A leucine on one of the target's helices lies at the heart of this site, ringed by phenylalanines from the starting nanobody. Beside it runs a cysteine-rich loop, and neighbouring helices carry glutamates, an asparagine and a glutamine. The target is a 4Fe-4S ferredoxin-type domain-containing protein from a Candidatus Methanomethylophilaceae archaeon, and the sequence may be just one domain of it.

Target sequence: MEYPEKRFRLTDEPVEDDDSCASVAGKRFRRCVGCVRCLTETPGRCVLKDGFPEISDRIMDSDVLEIRSEARGNGMSPTILKLSERLSNELQAFTELGGNDPRSKEDVRLRRIVIVMRGDVEDRESFESETLESLRMGPVEEVEFEYV

Starting nanobody (VHH): QVQLVESGGGSVQAGGSLRLSCAASGNTFNVSVYGWFRQAPGKEREGVAALRLIDGITYYADSVKGRFTVSLDNAKNTVYLQMNSLKPEDTALYYCAAIEMSPSPGGYFQFRIFYWGQGTQVTVSA

Co-folded model of the target and the binder:
Amino acid sequence: MEYPEKRFRLTDEPVEDDDSCASVAGKRFRRCVGCVRCLTETPGRCVLKDGFPEISDRIMDSDVLEIRSEARGNGMSPTILKLSERLSNELQAFTELGGNDPRSKEDVRLRRIVIVMRGDVEDRESFESETLESLRMGPVEEVEFEYV
Amino acid sequence: QVQLVESGGGSVQAGGSLRLSCAASGNTFNVSVYGWFRQAPGKEREGVAALRLIDGITYYADSVKGRFTVSLDNAKNTVYLQMNSLKPEDTALYYCAAIEMSPSPGGYFQFRIFYWGQGTQVTVSA
Repeated sequence: MEYPEKRFRLTDEPVEDDDSCASVAGKRFRRCVGCVRCLTETPGRCVLKDGFPEISDRIMDSDVLEIRSEARGNGMSPTILKLSERLSNELQAFTELGGNDPRSKEDVRLRRIVIVMRGDVEDRESFESETLESLRMGPVEEVEFEYV
Repeated sequence: QVQLVESGGGSVQAGGSLRLSCAASGNTFNVSVYGWFRQAPGKEREGVAALRLIDGITYYADSVKGRFTVSLDNAKNTVYLQMNSLKPEDTALYYCAAIEMSPSPGGYFQFRIFYWGQGTQVTVSA
């Protein structure tokens, strides 16, 4: 490694955005509408113009994504969950378009996701299994969990 | 489980046309999207066209817009790709895909399962 690992934080905490952090607090995002343009028109990228594509660009340009979320029942907070599921669809598109060769997505740096949960998660084992299934794909080699 | 069998590939001169077929069988109840993908030698697989079943809307890669048309015959459970004005750079192995997407209570979608055919070769000579 010639350079330090680049880290990007996605959080539901009410903090100001900067070059390495995006907060979803007080913001609105759409859910995936099933248009599949991320498979055809804009390979690997969502086309919905609601701020998520810009966040996703920063995520894909980082080595590590840190997702920080309040626990809500057995999962992430509603807005963080919504964006993690949109990210999952982009990672799936990366997988299907790249076949078995992760280098098909030149310029994608993302390799690890760290999930930091605040508060009690009812069934950590189930939560972690589901999250791994949706996020450990495409360029993502590891998903790690921290509970604070 | 969904089975997909592509046919209709072959060799054609530039400017020509081909129609690919993809016969879908098995349990297609949960299929949300049929798509066509292609992989040229030494290149990554790319999406070419997709048909979303809920509303019939189609999507195309920029490189094929205006030349290719995807369609579905519901009675035969067969997806077609009409390929017109073919160019040498369209030479590839073409795959049909069926995609199950999970609808959620709130209307979001998540990719669940991709089913792939074995592919049919299209060769376009100059």

All structures and binding outcomes here are computed predictions, not measurements. Residues are numbered sequentially along each chain, not by an antibody scheme. Every change is made in the binder, and each trial builds on and is compared with the best design so far.

Is the variant with V33N and F109Y expected to bind less well than the starting design? No; better binding is predicted, and both changes are kept. In CDR1, Asn33 rests on the target's Val36 as valine did, and its amide adds a hydrogen bond to the backbone of target Gly34, which the binder's Arg52 lets go. In CDR3, Tyr109 retains the contact with target Cys32 and the backbone hydrogen bond to Asn89, but leaves Val33 and Gly34. An amide plausibly suits the loop's exposed backbone, though neither change can be credited alone.

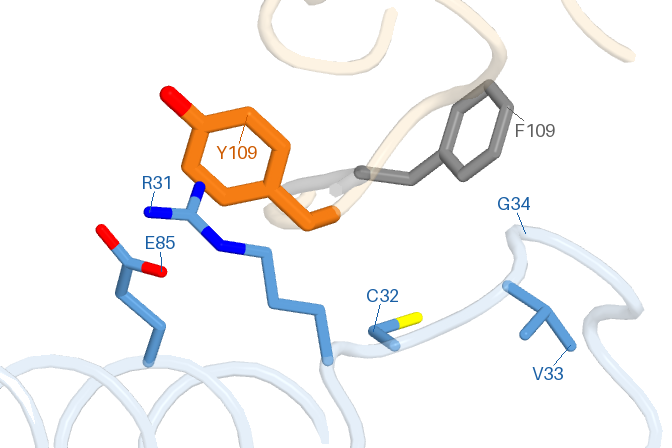
F109Y beside target Arg31, Cys32, Val33, Gly34 and Glu85, with the old side chain gray, the new one orange and the target's residues blue. Here and below, any dashes link polar atoms that lie close in one sampled model; the description keeps to bonds found in a majority of the models.

Do F29S and Y108Q improve complementarity with the target? Yes, predicted binding improves, and both are carried forward. Position 29 in CDR1 makes no lasting contact with either side chain. In CDR3, Tyr108 only grazes target Cys32 and Val33, whereas Gln108 lies against Arg31, Cys32, Glu85 and Arg86, hydrogen bonding to Glu85 and to the backbones of Cys32 and Lys82. The binder's Tyr109 also gains a backbone link to target Cys32. Glutamine seems well matched to this polar patch, but its effect is not separated from that of F29S.

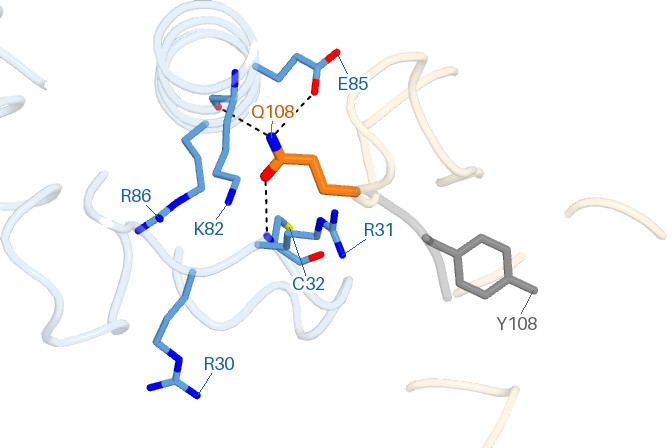
Y108Q among target Arg31, Cys32, Lys82, Glu85 and Arg86, with the old binder laid onto the new pose.

Should Y59N go into the affinity-maturation round? Yes; it is predicted to boost binding, and it joins the best design so far. Tyr59 in CDR2 leans on the target's Cys35 and Arg37. Asn59 sits against Arg37 and Glu41 and hydrogen bonds to Thr40 and the backbone of Cys35. The shorter side chain probably places its polar atoms where the start of this helix can use them.

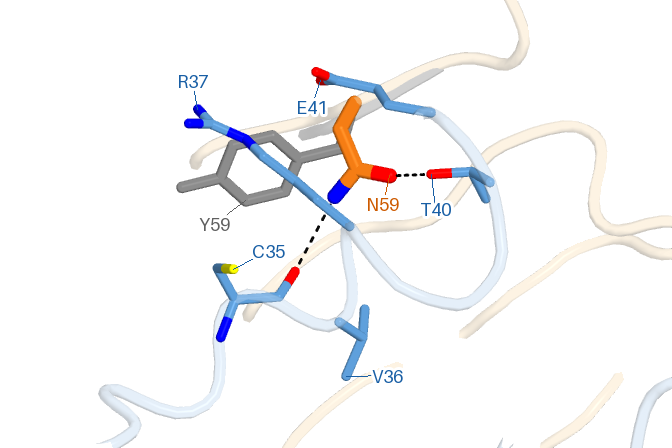
Y59N next to target Cys35, Arg37, Thr40 and Glu41.

Is the F114Y variant predicted to bind less well than the best design so far? Yes, weaker binding is expected, so Phe114 stays. Both rings at this CDR3 position touch the target's Leu39, Gln92 and Glu96. The added hydroxyl finds no hydrogen-bond partner on the target, but the unchanged contacts do not account for the decline.

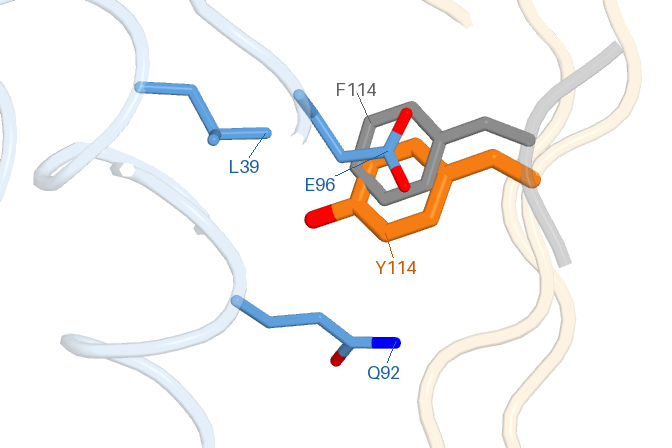
F114Y against target Leu39, Gln92 and Glu96.

Does I57P improve the fit at the interface? No, predicted binding is essentially unchanged, and Ile57 is retained. Neither side chain at this CDR2 position holds a steady contact with the target, which may be why proline is tolerated. A backbone hydrogen bond appears between the binder's Arg45 and target Leu97, with no evident benefit.

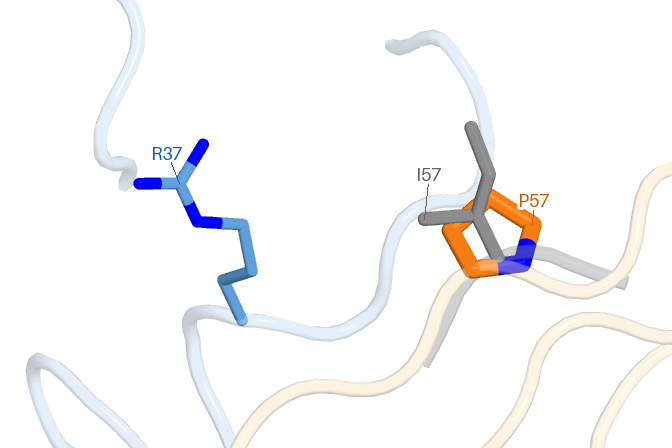
I57P with target Arg37.

Should F111I go forward for affinity maturation? No; in the model it undermines binding. Phe111 in CDR3 spans the target's Val36, Cys38, Leu39, Asn89 and Gln92. Isoleucine preserves the backbone hydrogen bond to Asn89 and the contacts with Asn89 and Gln92, but no longer reaches the nonpolar Val36, Cys38 and Leu39. Being hydrophobic is apparently not enough here without the reach of the ring.

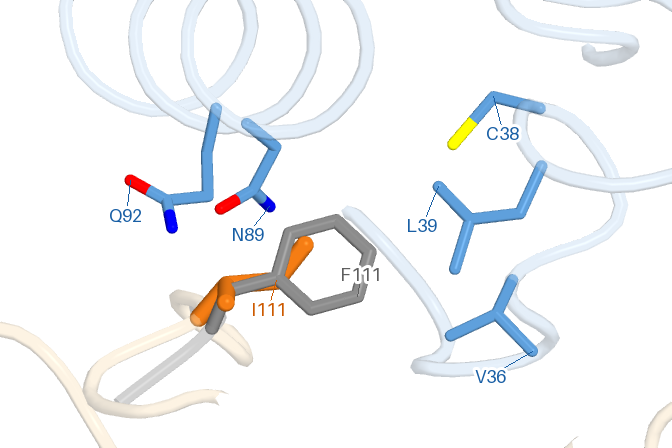
F111I among target Val36, Cys38, Leu39, Asn89 and Gln92.

Is Y109D expected to weaken binding? Yes, much weaker binding is predicted, and the change is dropped. The backbone hydrogen bond from Tyr109 to target Asn89 disappears, and Asp109 merely brushes target Glu85. A negative charge near that glutamate may push this part of CDR3 out of place, or the ring may be needed to shape the loop.

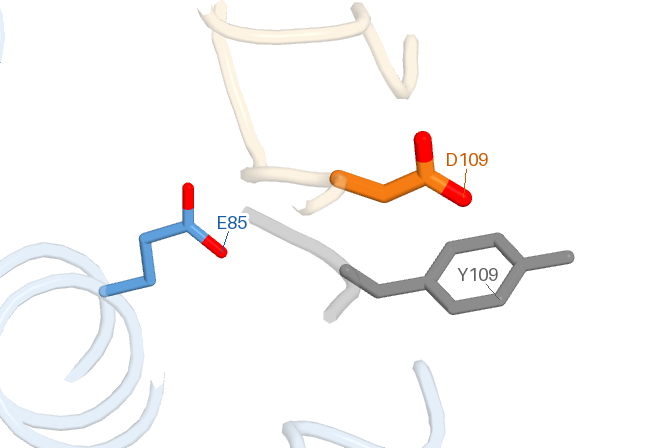
Y109D near target Glu85, with the old binder laid onto the new pose.

Do I57S and N59D make the interface more complementary? No, computed binding worsens, and neither is kept. Ser57 stays clear of the target, like isoleucine. Asp59 still touches target Arg37 and Glu41 and hydrogen bonds to Thr40, but loses the bond to the Cys35 backbone. New contacts from CDR3 to target Ser84, Glu85 and Glu130 do not compensate. Aspartate lacks the amide's hydrogen-bond donor and puts a negative charge beside Glu41, a plausible cause, although I57S may contribute.

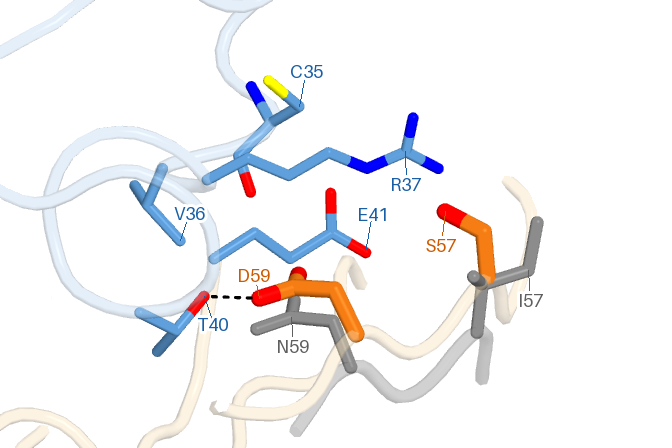
N59D and I57S, shown with target Cys35, Arg37, Thr40 and Glu41.

Does N59T belong in the affinity-maturation round? It is optional; predicted binding seems unaffected, and Asn59 remains. Thr59 gives up the hydrogen bond to the target's Cys35 backbone, but bonds to Thr40 and Glu41 while resting on Val36, Arg37 and Thr40. This suggests that a small, neutral side chain able to donate a hydrogen bond matters more than the exact partner.

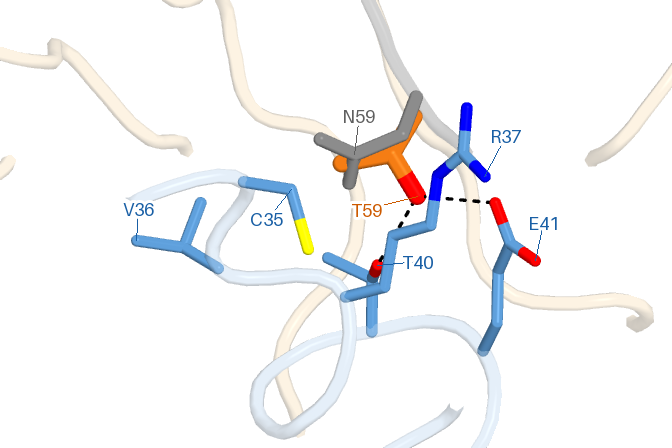
N59T beside target Val36, Arg37, Thr40 and Glu41.

Is poorer binding predicted with A50S and I99P? Yes, far weaker binding is expected, and both are set aside. Ala50 in CDR2 only skims target Val36 and Thr40, and Ile99 in CDR3 scarcely meets Leu39. The variant cannot be placed reliably on the target, and such light contacts do not explain the loss. Proline might distort the base of CDR3, but the two changes cannot be told apart.

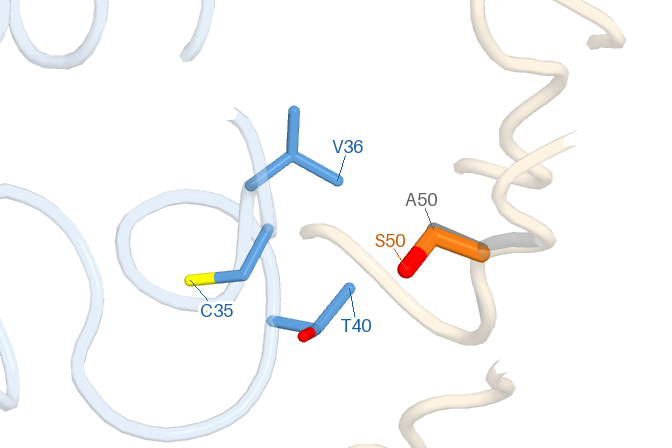
A50S near target Cys35, Val36 and Thr40, with the variant laid onto the earlier design's pose.

Does Q108D improve complementarity? No, predicted binding worsens sharply, so Gln108 stays. No dependable binding arrangement emerges for the variant. Glutamine hydrogen bonds to target Glu85 and the backbones of Cys32 and Lys82, whereas aspartate is shorter and normally cannot donate. Repulsion from Glu85 may outweigh any attraction to the target's Arg31 and Arg86.

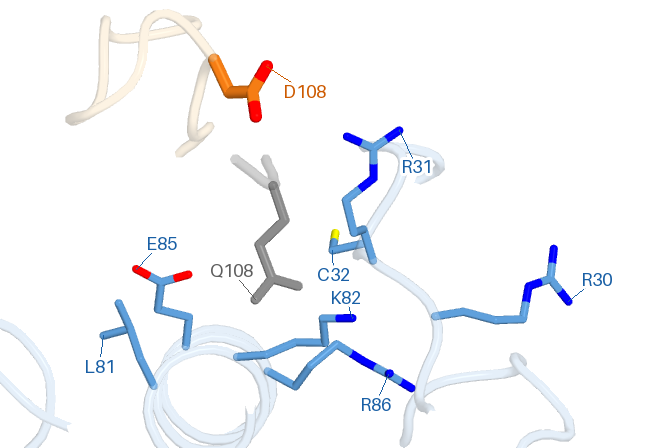
Q108D among target Arg31, Cys32, Lys82, Glu85 and Arg86, with the variant laid onto the earlier design's pose.

Should N33E go into the affinity-maturation round? No; it is predicted to undermine binding severely. Asn33 touches target Val36 and hydrogen bonds to the Gly34 backbone, while the variant's position on the target is uncertain. Since both valine and asparagine fit here, glutamate may be too long, or its charge too costly to bury against the loop.

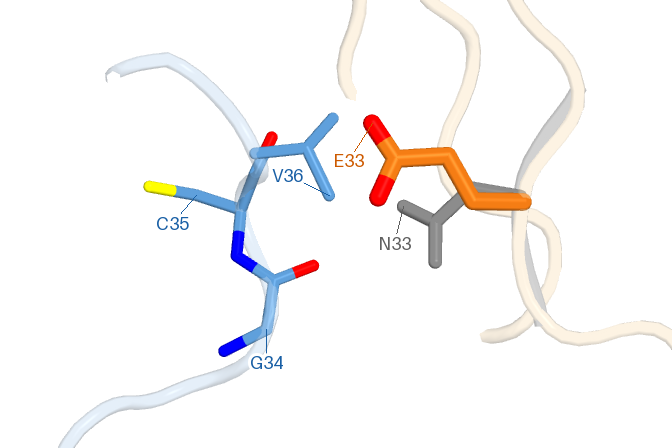
N33E by target Gly34, Cys35 and Val36, with the variant laid onto the earlier design's pose.

Is the F114K variant expected to bind less well? No, comparable binding is predicted, and Phe114 is retained. Lys114 keeps none of the ring's steady contacts with target Leu39, Gln92 and Glu96. Elsewhere, the binder's Arg45 gains a backbone hydrogen bond to target Gly98, its Ile99 meets Val36, and its Gln110 bonds to Ser88. These gains may offset the loss, as may a loose attraction between lysine and target Glu96.

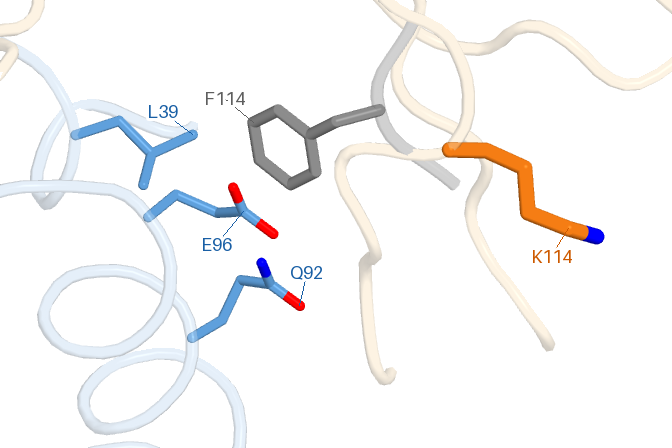
F114K near target Leu39, Gln92 and Glu96.

Do A50G and N59K improve the match to the target? No, modelled binding is far worse, and both are discarded. There is no trustworthy bound structure to inspect. Glycine removes the methyl group that grazes target Val36 and Thr40, and lysine may be too long to reproduce Asn59's hydrogen bonds to target Cys35 and Thr40. Either change could be responsible.

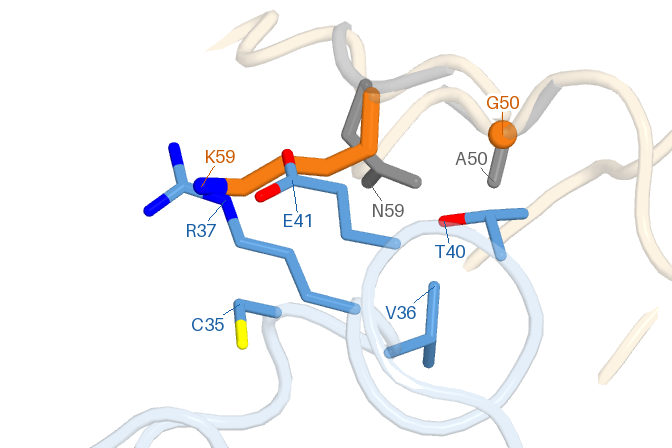
N59K and A50G with target Cys35, Val36, Arg37, Thr40 and Glu41, the variant laid onto the earlier design's pose.

Should Q108Y and Q110T go forward for affinity maturation? They are optional; computed binding seems unaffected, and both glutamines stay. Tyr108 leaves the patch around target Glu85 for Asn74, Gly75, Ser126, Phe127 and Glu130, forming hydrogen bonds with Asn74, Asp123 and Glu130. Gln110 in CDR3 rests on target Glu85 and bonds to its backbone, whereas Thr110 only brushes Glu85 and Arg31. The loop appears to trade one foothold for another of similar value.

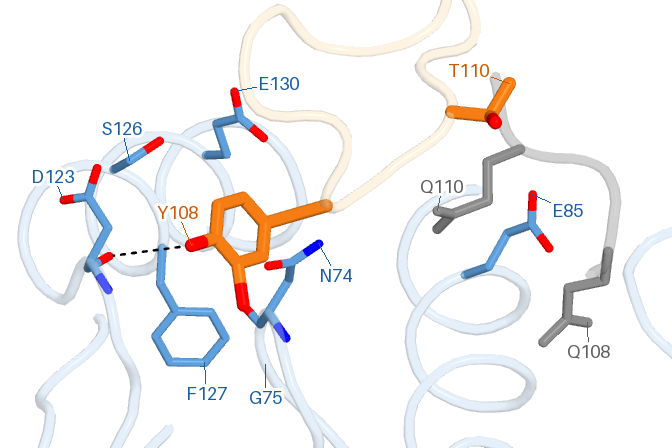
Q108Y and Q110T with target Asn74, Glu85, Asp123, Phe127 and Glu130, the old binder laid onto the new pose.

Is the F114L variant predicted to bind less well than the best design so far? Yes, weaker binding is expected, and leucine is not adopted. It fails to hold the ring's contacts with target Leu39, Gln92 and Glu96, and the binder's Trp116 stops resting on Glu96. Lysine loses the ring's contacts too, so the difference may be that leucine brings no compensating gains.

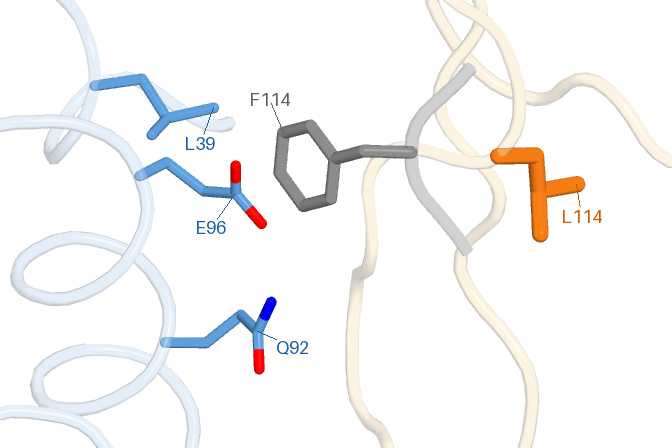
F114L near target Leu39, Gln92 and Glu96.

Do N59K and Y109Q improve complementarity at the interface? No, predicted binding falls steeply, and neither is kept. The variant has no reliable placement, leaving in doubt Asn59's hydrogen bonds to target Cys35 and Thr40 and Tyr109's backbone bond to target Asn89. The result echoes the other variant carrying Lys59 and the other lacking a ring at 109, so it singles out neither change.

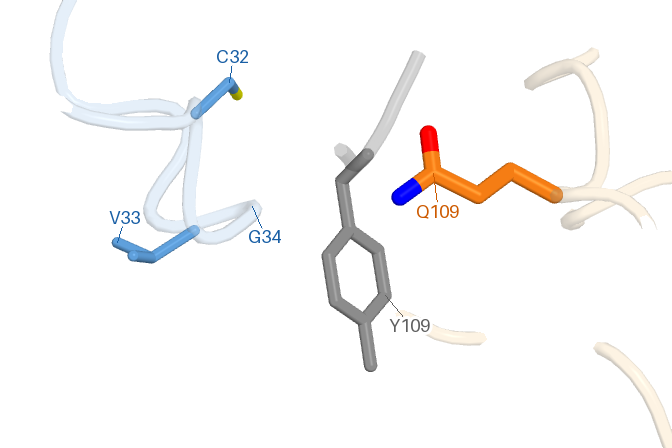
Y109Q by target Cys32, Val33 and Gly34, with the variant laid onto the earlier design's pose.

Should N59M go into the affinity-maturation round? No; the prediction is that it undermines binding. Met59 lies on target Cys35 and Arg37, much as the original tyrosine did, and loses asparagine's hydrogen bonds and its contact with Glu41. This supports the inference that nonpolar contact is a poor substitute for short-range hydrogen bonding here.

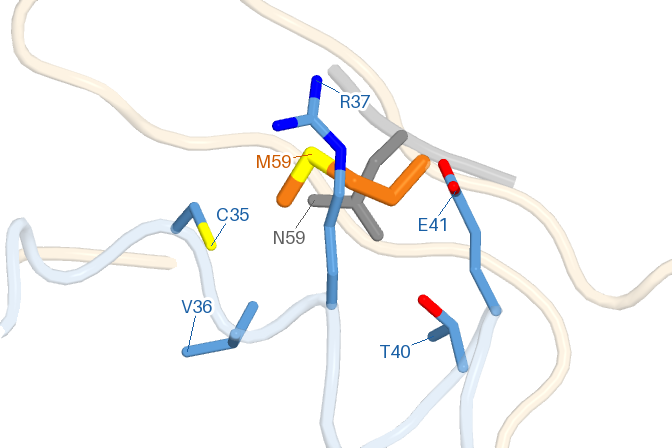
N59M against target Cys35, Arg37, Thr40 and Glu41.

The best design overall comes from the third trial and carries F29S, V33N, Y59N, Y108Q and F109Y. It is predicted to bind far better than the starting nanobody, and its interface is modelled with confidence.

Final sequence: QVQLVESGGGSVQAGGSLRLSCAASGNTSNVSNYGWFRQAPGKEREGVAALRLIDGITNYADSVKGRFTVSLDNAKNTVYLQMNSLKPEDTALYYCAAIEMSPSPGGQYQFRIFYWGQGTQVTVSA

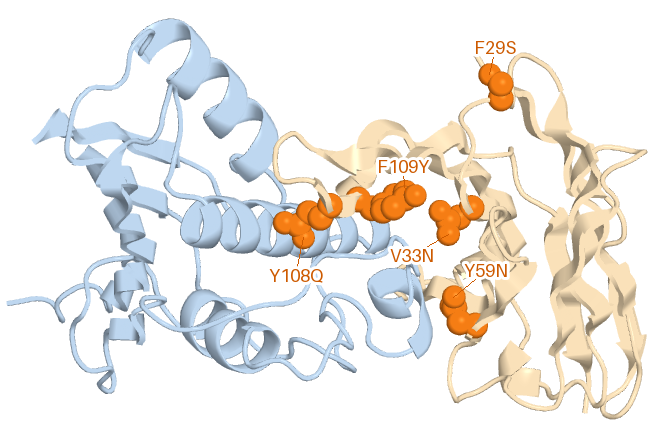
The whole final complex, with the target pale blue, the binder pale orange and the side chains that differ from the start as orange spheres.

Around the target's Leu39, the predictions favor aromatic cover. The binder's Phe111 reaches nonpolar residues that isoleucine misses. In the framework, where nothing is varied, Phe37 meets target Leu39 and Leu97, and Trp116 meets target Glu96. At binder position 114, phenylalanine does better than tyrosine or leucine, though lysine is comparable. At 109 an aromatic ring is favored, with the backbone bonding to target Asn89.

Along the target's cysteine-rich loop and the polar helix surfaces beside it, the predictions favor neutral hydrogen-bond donors: asparagine at binder position 33 for Gly34, asparagine or threonine at 59 for Thr40 and its neighbours, and glutamine at 108 for Cys32, Lys82 and Glu85. Tyrosine at 108, paired with Thr110, offers a comparable alternative on another patch.

Above all, the predictions argue against acidic side chains at binder positions 33, 108 and 109, despite the target's nearby arginines. They also disfavor methionine or tyrosine at 59. Aspartate or lysine at 59, glutamine at 109, and changes to Ala50 or Ile99 deserve caution, though each fares poorly only as part of a pair and is never tested alone.